# Designing a minibinder for a Flavobacterium DUF4469 protein

The target is a DUF4469 domain-containing protein from Flavobacterium, and the sequence used may be just one domain of it. The binding site lies mostly on β-strands, where hydrophobic and polar side chains mix.

Target sequence: MKKFETKIINVTLPAANSTVDSTSIKLPDGKVIGIAQVNTGNTSGEIINLSILNNGNEVLSPSDLSFSKQQPGGGFLNSLRPVDFEGGYEYNIRLSAYTPSRANNITVQVLFAVVTNQDSSKC

Starting binder, 86 residues: SEESEEERIKREIRRVVVGGMRSFIRYLRKKLDDIDIEELEKILIKQFALRYLFAMGYTDEEAEKLSEEEKDKVVEELEEEYKKSQ

Predicted structure:
Amino acid sequence: MKKFETKIINVTLPAANSTVDSTSIKLPDGKVIGIAQVNTGNTSGEIINLSILNNGNEVLSPSDLSFSKQQPGGGFLNSLRPVDFEGGYEYNIRLSAYTPSRANNITVQVLFAVVTNQDSSKC
Amino acid sequence: SEESEEERIKREIRRVVVGGMRSFIRYLRKKLDDIDIEELEKILIKQFALRYLFAMGYTDEEAEKLSEEEKDKVVEELEEEYKKSQ
């Protein structure tokens, strides 16, 4: 029997002297079928690329992310990104920028939706 | 009744968070023909409460320090907003 699971992770790109930062996460066994993301700190509205890699192989293209300008009152945009790749591995979640510095740390919260291949724990 | 600027901002953040949750559920329904929507909603509302806190400016540490009662209130308010938007 398949189960539905979620994982959530925050990845931060520092404000100063940083063009790239990443965090690794092990995703549950199963098929990763969706990603929802939100972000804070990008007050200038510059392009920040989100990519996901497994052993250097991109499973999510870095050109797929655009950040909206944050506004008082909850101007966050939830971006839905359809995906279809296997979980069960360690993935590197990477943020990259075209500029070396910005006004604030930029944090992206990524939610993964995974359909688990494992049956219930009867075995 | 009269709503403060702060309360208006909180309500708008709840609306945006719920909107994102609804869009994500709509997508997942297309991908999974046999998914239990009620169970999916239960799982996701708790995760999207974290998005609300994130949008309100909480760090992970600050969110971890919230009492269970405070976390439950966030979930309850999001559930109310989600039901109103249907």

All structures and binding outcomes here are computed, not measured. Each step makes one or more changes to the parent, the best binder so far.

## Step 1

What happens when binder helix 2 takes Leu44 to Phe, Phe48 to Leu and Arg51 to Asp?

Prediction: The variant comes out behind, with no reliable bound pose. In the parent, Phe48 rests on target Leu111, Leu44 lies at the fringe, and Arg51 hydrogen-bonds to the backbone of target Ala36. A short, negative Asp probably cannot replace that bond, although any of the changes could be responsible.

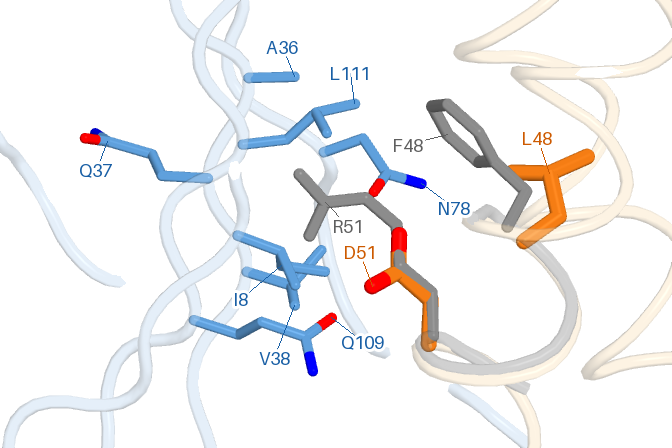
Arg51 to Asp and Phe48 to Leu, overlaid on the parent's pose near target Ala36, Val38 and Leu111, with old side chains gray, new ones orange and target residues blue. Dashes in these pictures mark polar contacts in a single prediction; some don't hold up in repeat predictions, and the text doesn't count them.

## Step 2

How does the binder fare with Phe24 to Tyr in helix 1, plus Gln47 to Glu and Ala55 to Gly in helix 2?

Prediction: Binding is expected to weaken, and the pose becomes uncertain. Phe24 sits among target Gly34, Ala36, Leu80, Leu111 and Ala113, a nonpolar patch that may not suit a hydroxyl. Glu also brings charge where Gln47 meets target Thr6 and Leu111, while Gly removes the methyl that touches target Phe76.

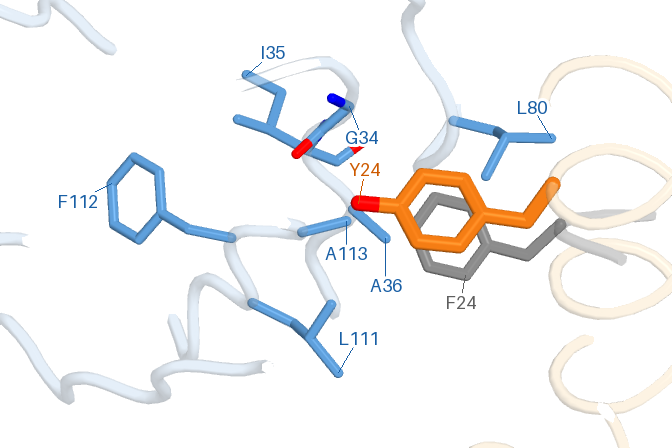
Phe24 to Tyr, with target Ala36, Leu80, Leu111 and Ala113.

## Step 3

What follows from Ile9 to Arg and Phe24 to Asn, both in helix 1?

Prediction: The pair is predicted to diminish binding, leaving no dependable placement. Ile9 only grazes target Gly73, so the likelier cause is swapping the well-buried Phe24 ring for a small polar amide.

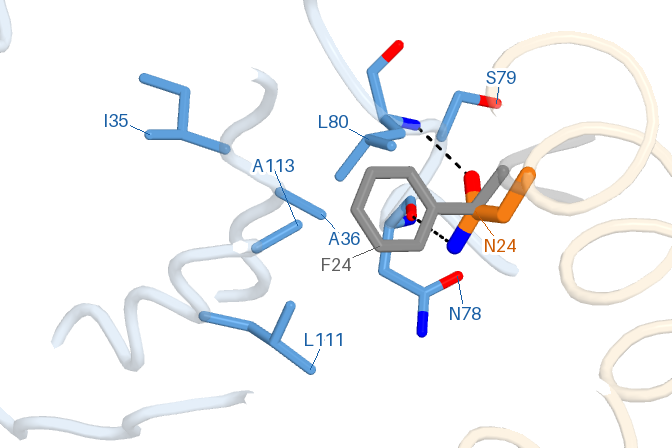
Phe24 to Asn, with target Ala36, Leu80 and Leu111.

## Step 4

Do Phe54 to Tyr and Ala55 to Gly, neighbors in helix 2, alter binding?

Prediction: This is expected to be a weaker binder, without a trustworthy pose. Phe54 covers target Val38, Asn39, Thr40, Thr107 and Gln109, where a hydroxyl might not fit. Gly55 could instead loosen the helix and lose target Phe76; the two effects cannot be separated.

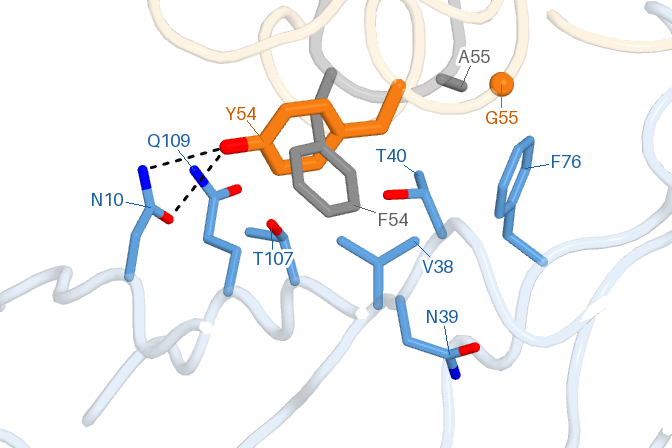
Phe54 to Tyr and Ala55 to Gly, with target Val38, Thr40, Phe76 and Gln109.

## Step 5

What if helix 1 carries Glu12 to Arg, Phe24 to Asp and Tyr27 to Met?

Prediction: The design falls behind and cannot be docked with confidence. Glu12 is peripheral, but Asp24 would put a charge into the nonpolar patch. Met also lacks the hydroxyl of Tyr27, which hydrogen-bonds to the backbone of target Ile33 and lies against Leu80 and Pro82.

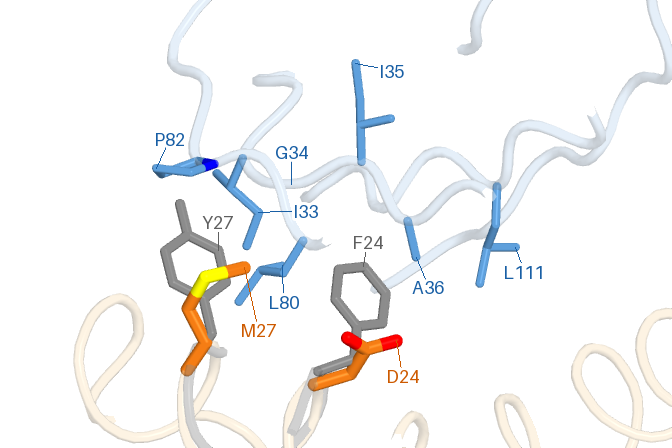
Phe24 to Asp and Tyr27 to Met, overlaid on the parent's pose near target Ile33, Leu80 and Pro82.

## Step 6

Where do Ile13 to Val in helix 1 and Leu50 to Glu in helix 2 leave the design?

Prediction: It comes out behind, with its binding mode unresolved. In the parent, Ile13 touches target Gly73 and Leu50 leans on target Ile8. Charge beside that hydrophobic side chain is a plausible cost, though it is not tested alone.

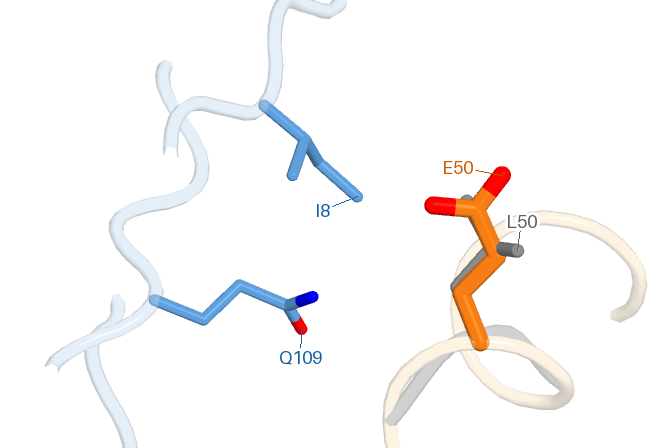
Leu50 to Glu, with target Ile8 and Gln109.

## Step 7

What does Tyr27 to Trp in helix 1 do by itself?

Prediction: Expected binding is about the same, so the parent stays. Trp loses the hydrogen bond to target Ile33 but covers Ile33 and Gly34 as well as Leu80 and Pro82. Broader packing may offset both that loss and the vanished contact between binder Gln47 and target Leu111.

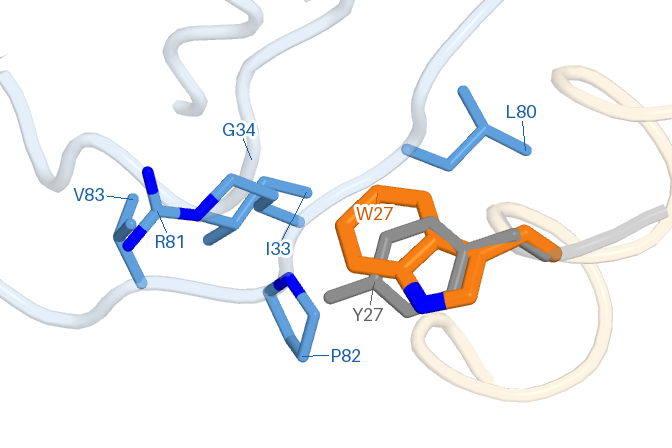
Tyr27 to Trp, with target Ile33, Gly34, Leu80 and Pro82.

## Step 8

How do Glu12 to Arg and Leu28 to Ile in helix 1 combine with Leu50 to Phe in helix 2?

Prediction: The variant is level with the parent and is not kept. Ile28 preserves the hydrophobic contacts with target Phe4 and Ile33. Arg12 makes no lasting contact, and Phe50 merely brushes target Ile8 and Gln109.

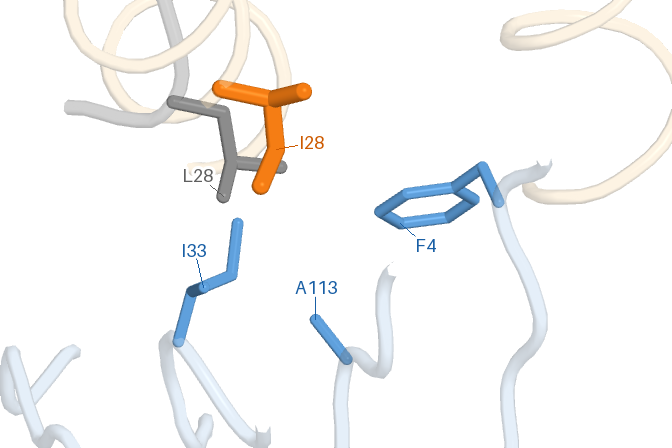
Leu28 to Ile, with target Phe4, Ile33 and Ala113.

## Step 9

Does Ile9 to Tyr, early in helix 1, matter?

Prediction: Modelled binding hardly moves, and the parent stands. Ile9 only skims target Gly73, and Tyr finds no persistent partner, suggesting that this position contributes little.

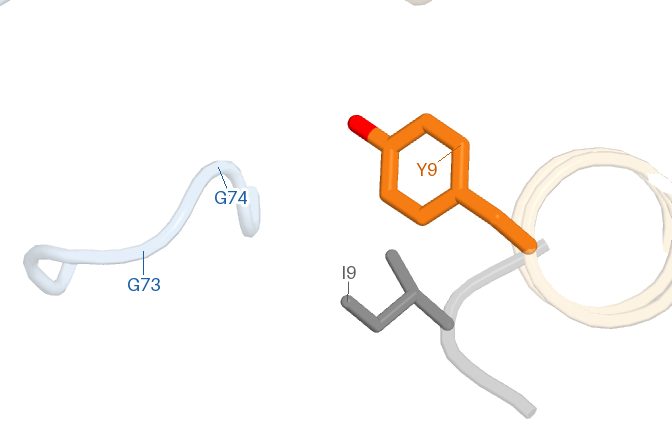
Ile9 to Tyr, with target Gly73 and Gly74.

## Step 10

What is the effect of Ala55 to Leu in helix 2?

Prediction: The change is predicted to boost binding, and this variant becomes the parent. Ala touches target Phe76, whereas Leu reaches target Val38. The larger hydrophobic side chain probably fills space that a methyl leaves open.

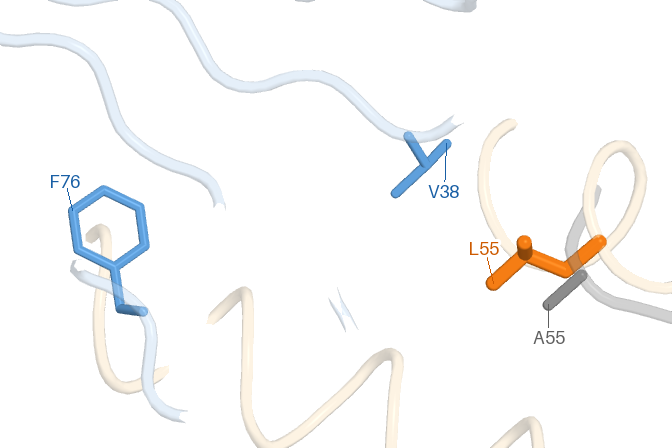
Ala55 to Leu, with target Val38 and Phe76.

## Step 11

What comes of Phe24 to Thr in helix 1 with Ile35 to Leu in the following loop?

Prediction: This is expected to be a much weaker binder, with no credible pose. Leu is a conservative substitute for Ile35, which touches target Phe4. Thr, however, is small and polar beside the Phe24 ring that spans target Phe76, Leu80, Leu111 and Ala113, making it the stronger suspect.

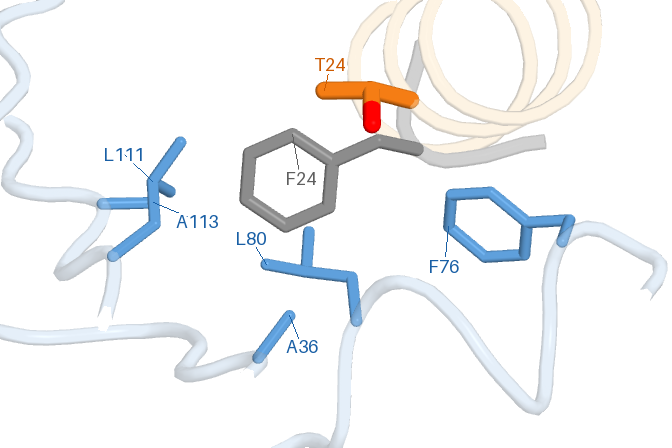
Phe24 to Thr, with target Phe76, Leu80, Leu111 and Ala113.

## Step 12

How does Gly19 to Leu in helix 1 turn out?

Prediction: It ties with the parent and is set aside. Neither residue consistently reaches the target, so the added hydrophobic bulk apparently has nothing there to cover.

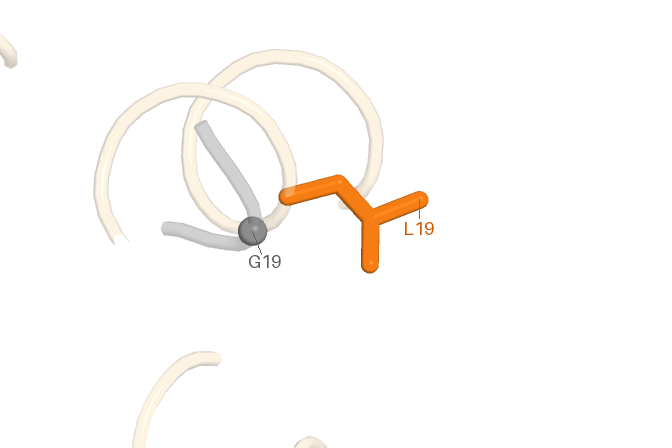
Gly19 to Leu, with no target residue near enough to draw.

## Step 13

What happens with Leu40 to Met and Gln47 to Ser, both in helix 2?

Prediction: The variant comes out far ahead and takes over as parent. Met40 keeps the contact with target Phe4, while Ser47 trades packing against target Thr6 and Leu111 for a hydrogen bond to Thr6. Binder Asp34 also gains backbone hydrogen bonds with target Met1 and Lys2. The shorter Ser may let the helix settle closer, but neither change can be credited alone.

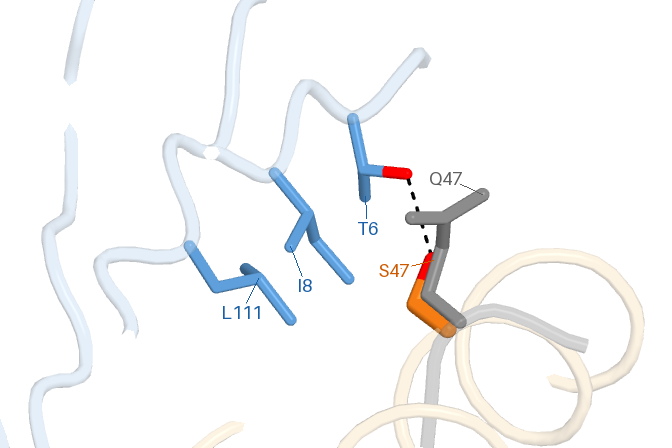
Gln47 to Ser, with target Thr6, Ile8 and Leu111.

## Step 14

What about Ile13 to Thr in helix 1, Leu32 to Gln in the loop and Phe48 to Tyr in helix 2?

Prediction: A stronger binder is expected, and all three changes are carried forward. Position 13 stays off the target, Tyr48 still rests on target Leu111, and Gln32 keeps target Val115 but releases Ile33. Binder Lys31 gains a salt bridge with target Asp84, and binder Leu28 reaches target Ala113. These gains may outweigh lost contacts with target Met1 and Val108, though which change drives them is unclear.

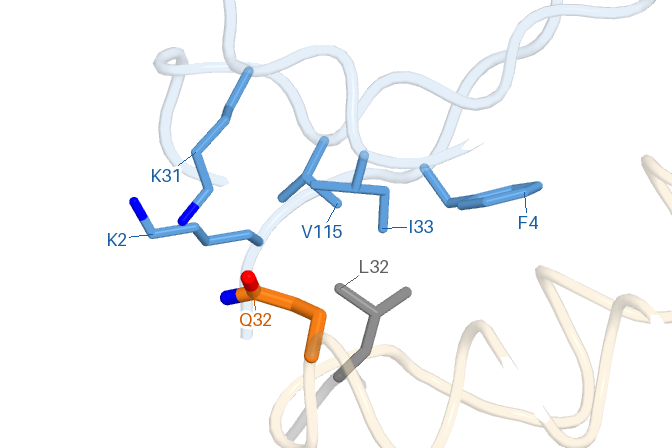
Leu32 to Gln, with target Phe4, Ile33 and Val115.

## Step 15

How does the binder respond to Glu5 to Pro and Val16 to Ala in helix 1, with Leu50 to Gln in helix 2?

Prediction: The result is a draw, leaving the parent in place. Position 5 remains clear of the target. Ala16 meets target Phe76, which Val only brushes, and Gln50 maintains the contact with target Ile8.

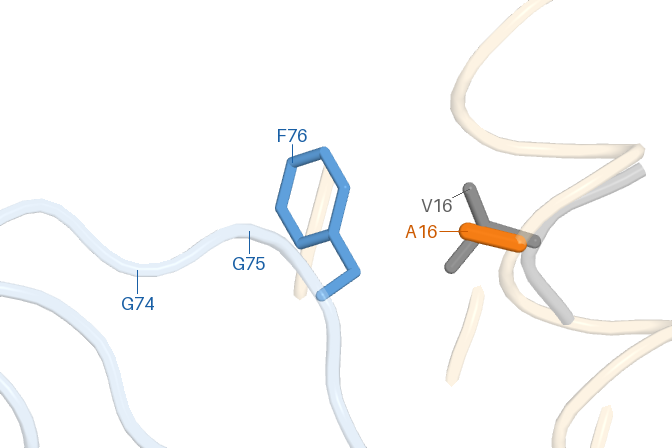
Val16 to Ala, with target Gly74 and Phe76.

## Step 16

Does Ile35 to Val in the loop make a difference?

Prediction: Computed binding is essentially unchanged, so the change is dropped. The shorter Val loses target Val115 but holds Phe4, which appears to be enough.

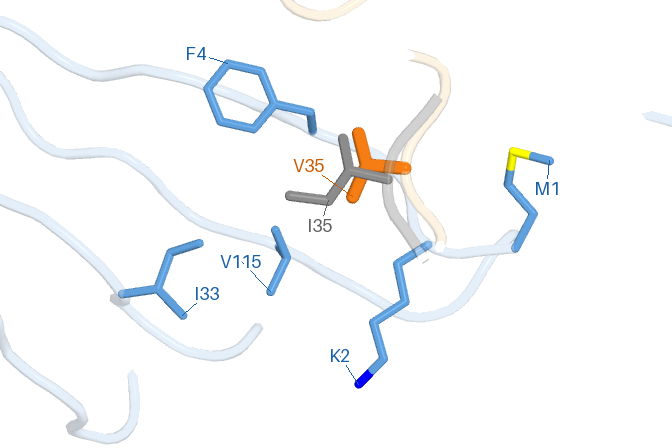
Ile35 to Val, with target Phe4 and Val115.

## Step 17

What results from Val16 to Ala in helix 1, Ile35 to Val in the loop and Ile43 to Thr in helix 2?

Prediction: The variant runs even with the parent, which is retained. Ala16 skims target Phe76, and Val35 here reaches both Phe4 and Val115. Thr43, branched like Ile, preserves the contacts with target Phe4 and Thr6.

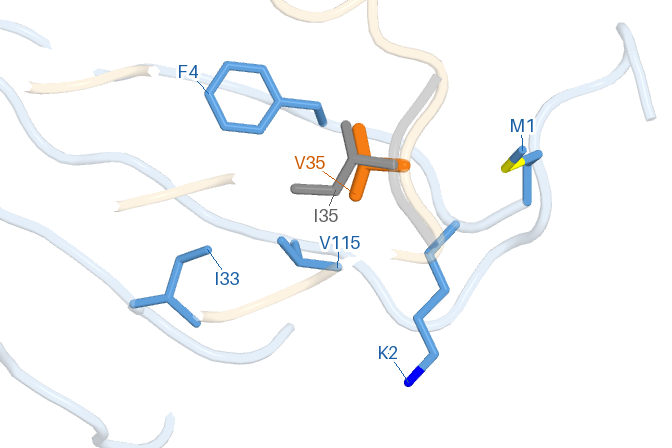
Ile35 to Val, with target Phe4, Ile33 and Val115.

## Step 18

What does Leu50 to Gln in helix 2 do alone?

Prediction: No real shift in binding is expected, and Leu stays. Gln still lies against target Ile8, presumably through its methylene groups, so an uncharged polar residue can serve here.

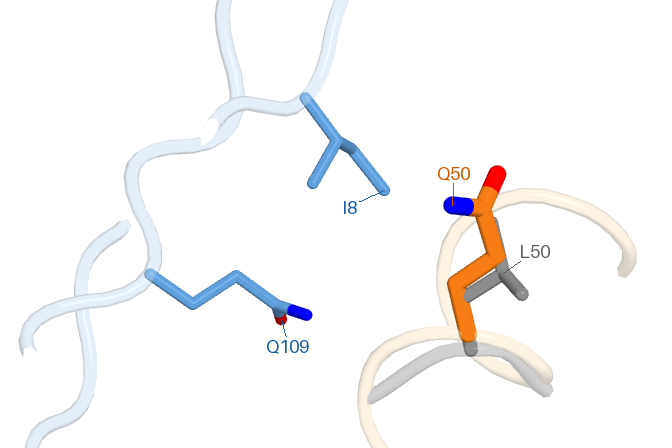
Leu50 to Gln, with target Ile8 and Gln109.

## Step 19

How do Ile43 to Thr and Leu50 to Gln fare together in helix 2?

Prediction: They finish level with the parent and are not adopted. Contacts with target Phe4, Thr6 and Ile8 all persist, suggesting that both positions tolerate some polarity.

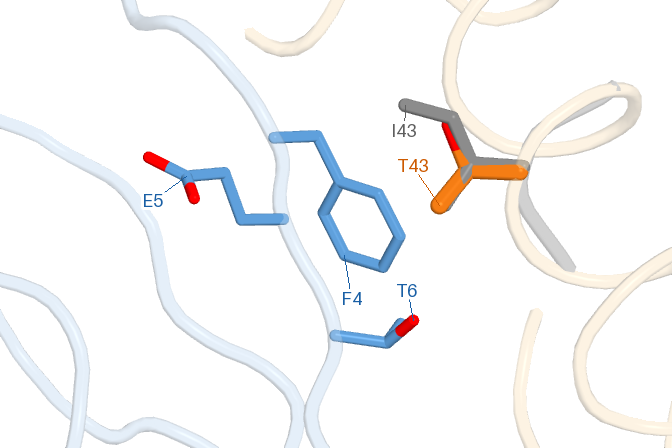
Ile43 to Thr, with target Phe4 and Thr6.

## The resulting design

The best design is that of step 14. It carries Ile13 to Thr, Leu32 to Gln, Leu40 to Met, Gln47 to Ser, Phe48 to Tyr and Ala55 to Leu. Its interface is modelled with confidence, and it comes out far ahead of the starting binder in the prediction.

Final sequence: SEESEEERIKRETRRVVVGGMRSFIRYLRKKQDDIDIEEMEKILIKSYALRYLFLMGYTDEEAEKLSEEEKDKVVEELEEEYKKSQ

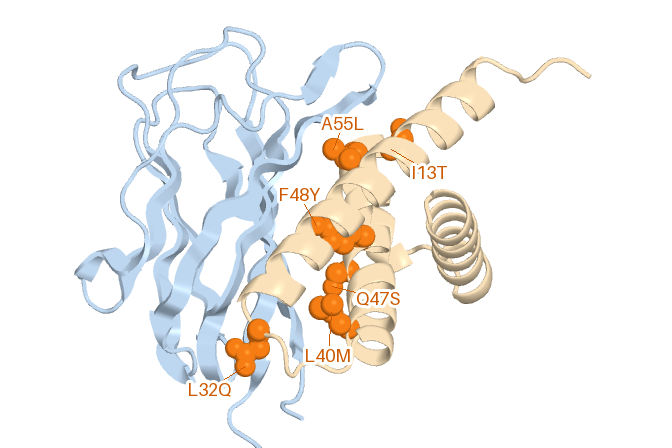
The final complex, with the target pale blue, the binder pale orange and side chains that differ from the start as orange spheres.

## What this target wants

The predictions favor broad hydrophobic cover of the target's strands. Binder Phe24 fills the patch around target Ala36, Leu80, Leu111 and Ala113, with Tyr or Trp at binder 27 over Leu80 and Pro82. Binder Leu28, Ile35, Met40, Ile43 and Leu44 surround target Phe4, and an aromatic at binder 48 meets Leu111. Binder Phe54 spans target Val38 to Thr40, and Leu is preferred to Ala at binder 55, against Val38.

Polar links complete the modelled interface. Binder Ser47 hydrogen-bonds to target Thr6, Arg51 to target Ala36, Asn78 and Gln109, and Asp60 to target Asn10. Binder Asp34 pairs its backbone with target Lys2, and binder Lys31 forms a salt bridge with target Asp84.

The predictions argue against replacing binder Phe24, placing Gly at 55, or putting acidic residues at 47, 50 or 51, although each was tried only alongside other changes. Extra bulk at binder 9 or 19, off the contact surface, brings no predicted gain.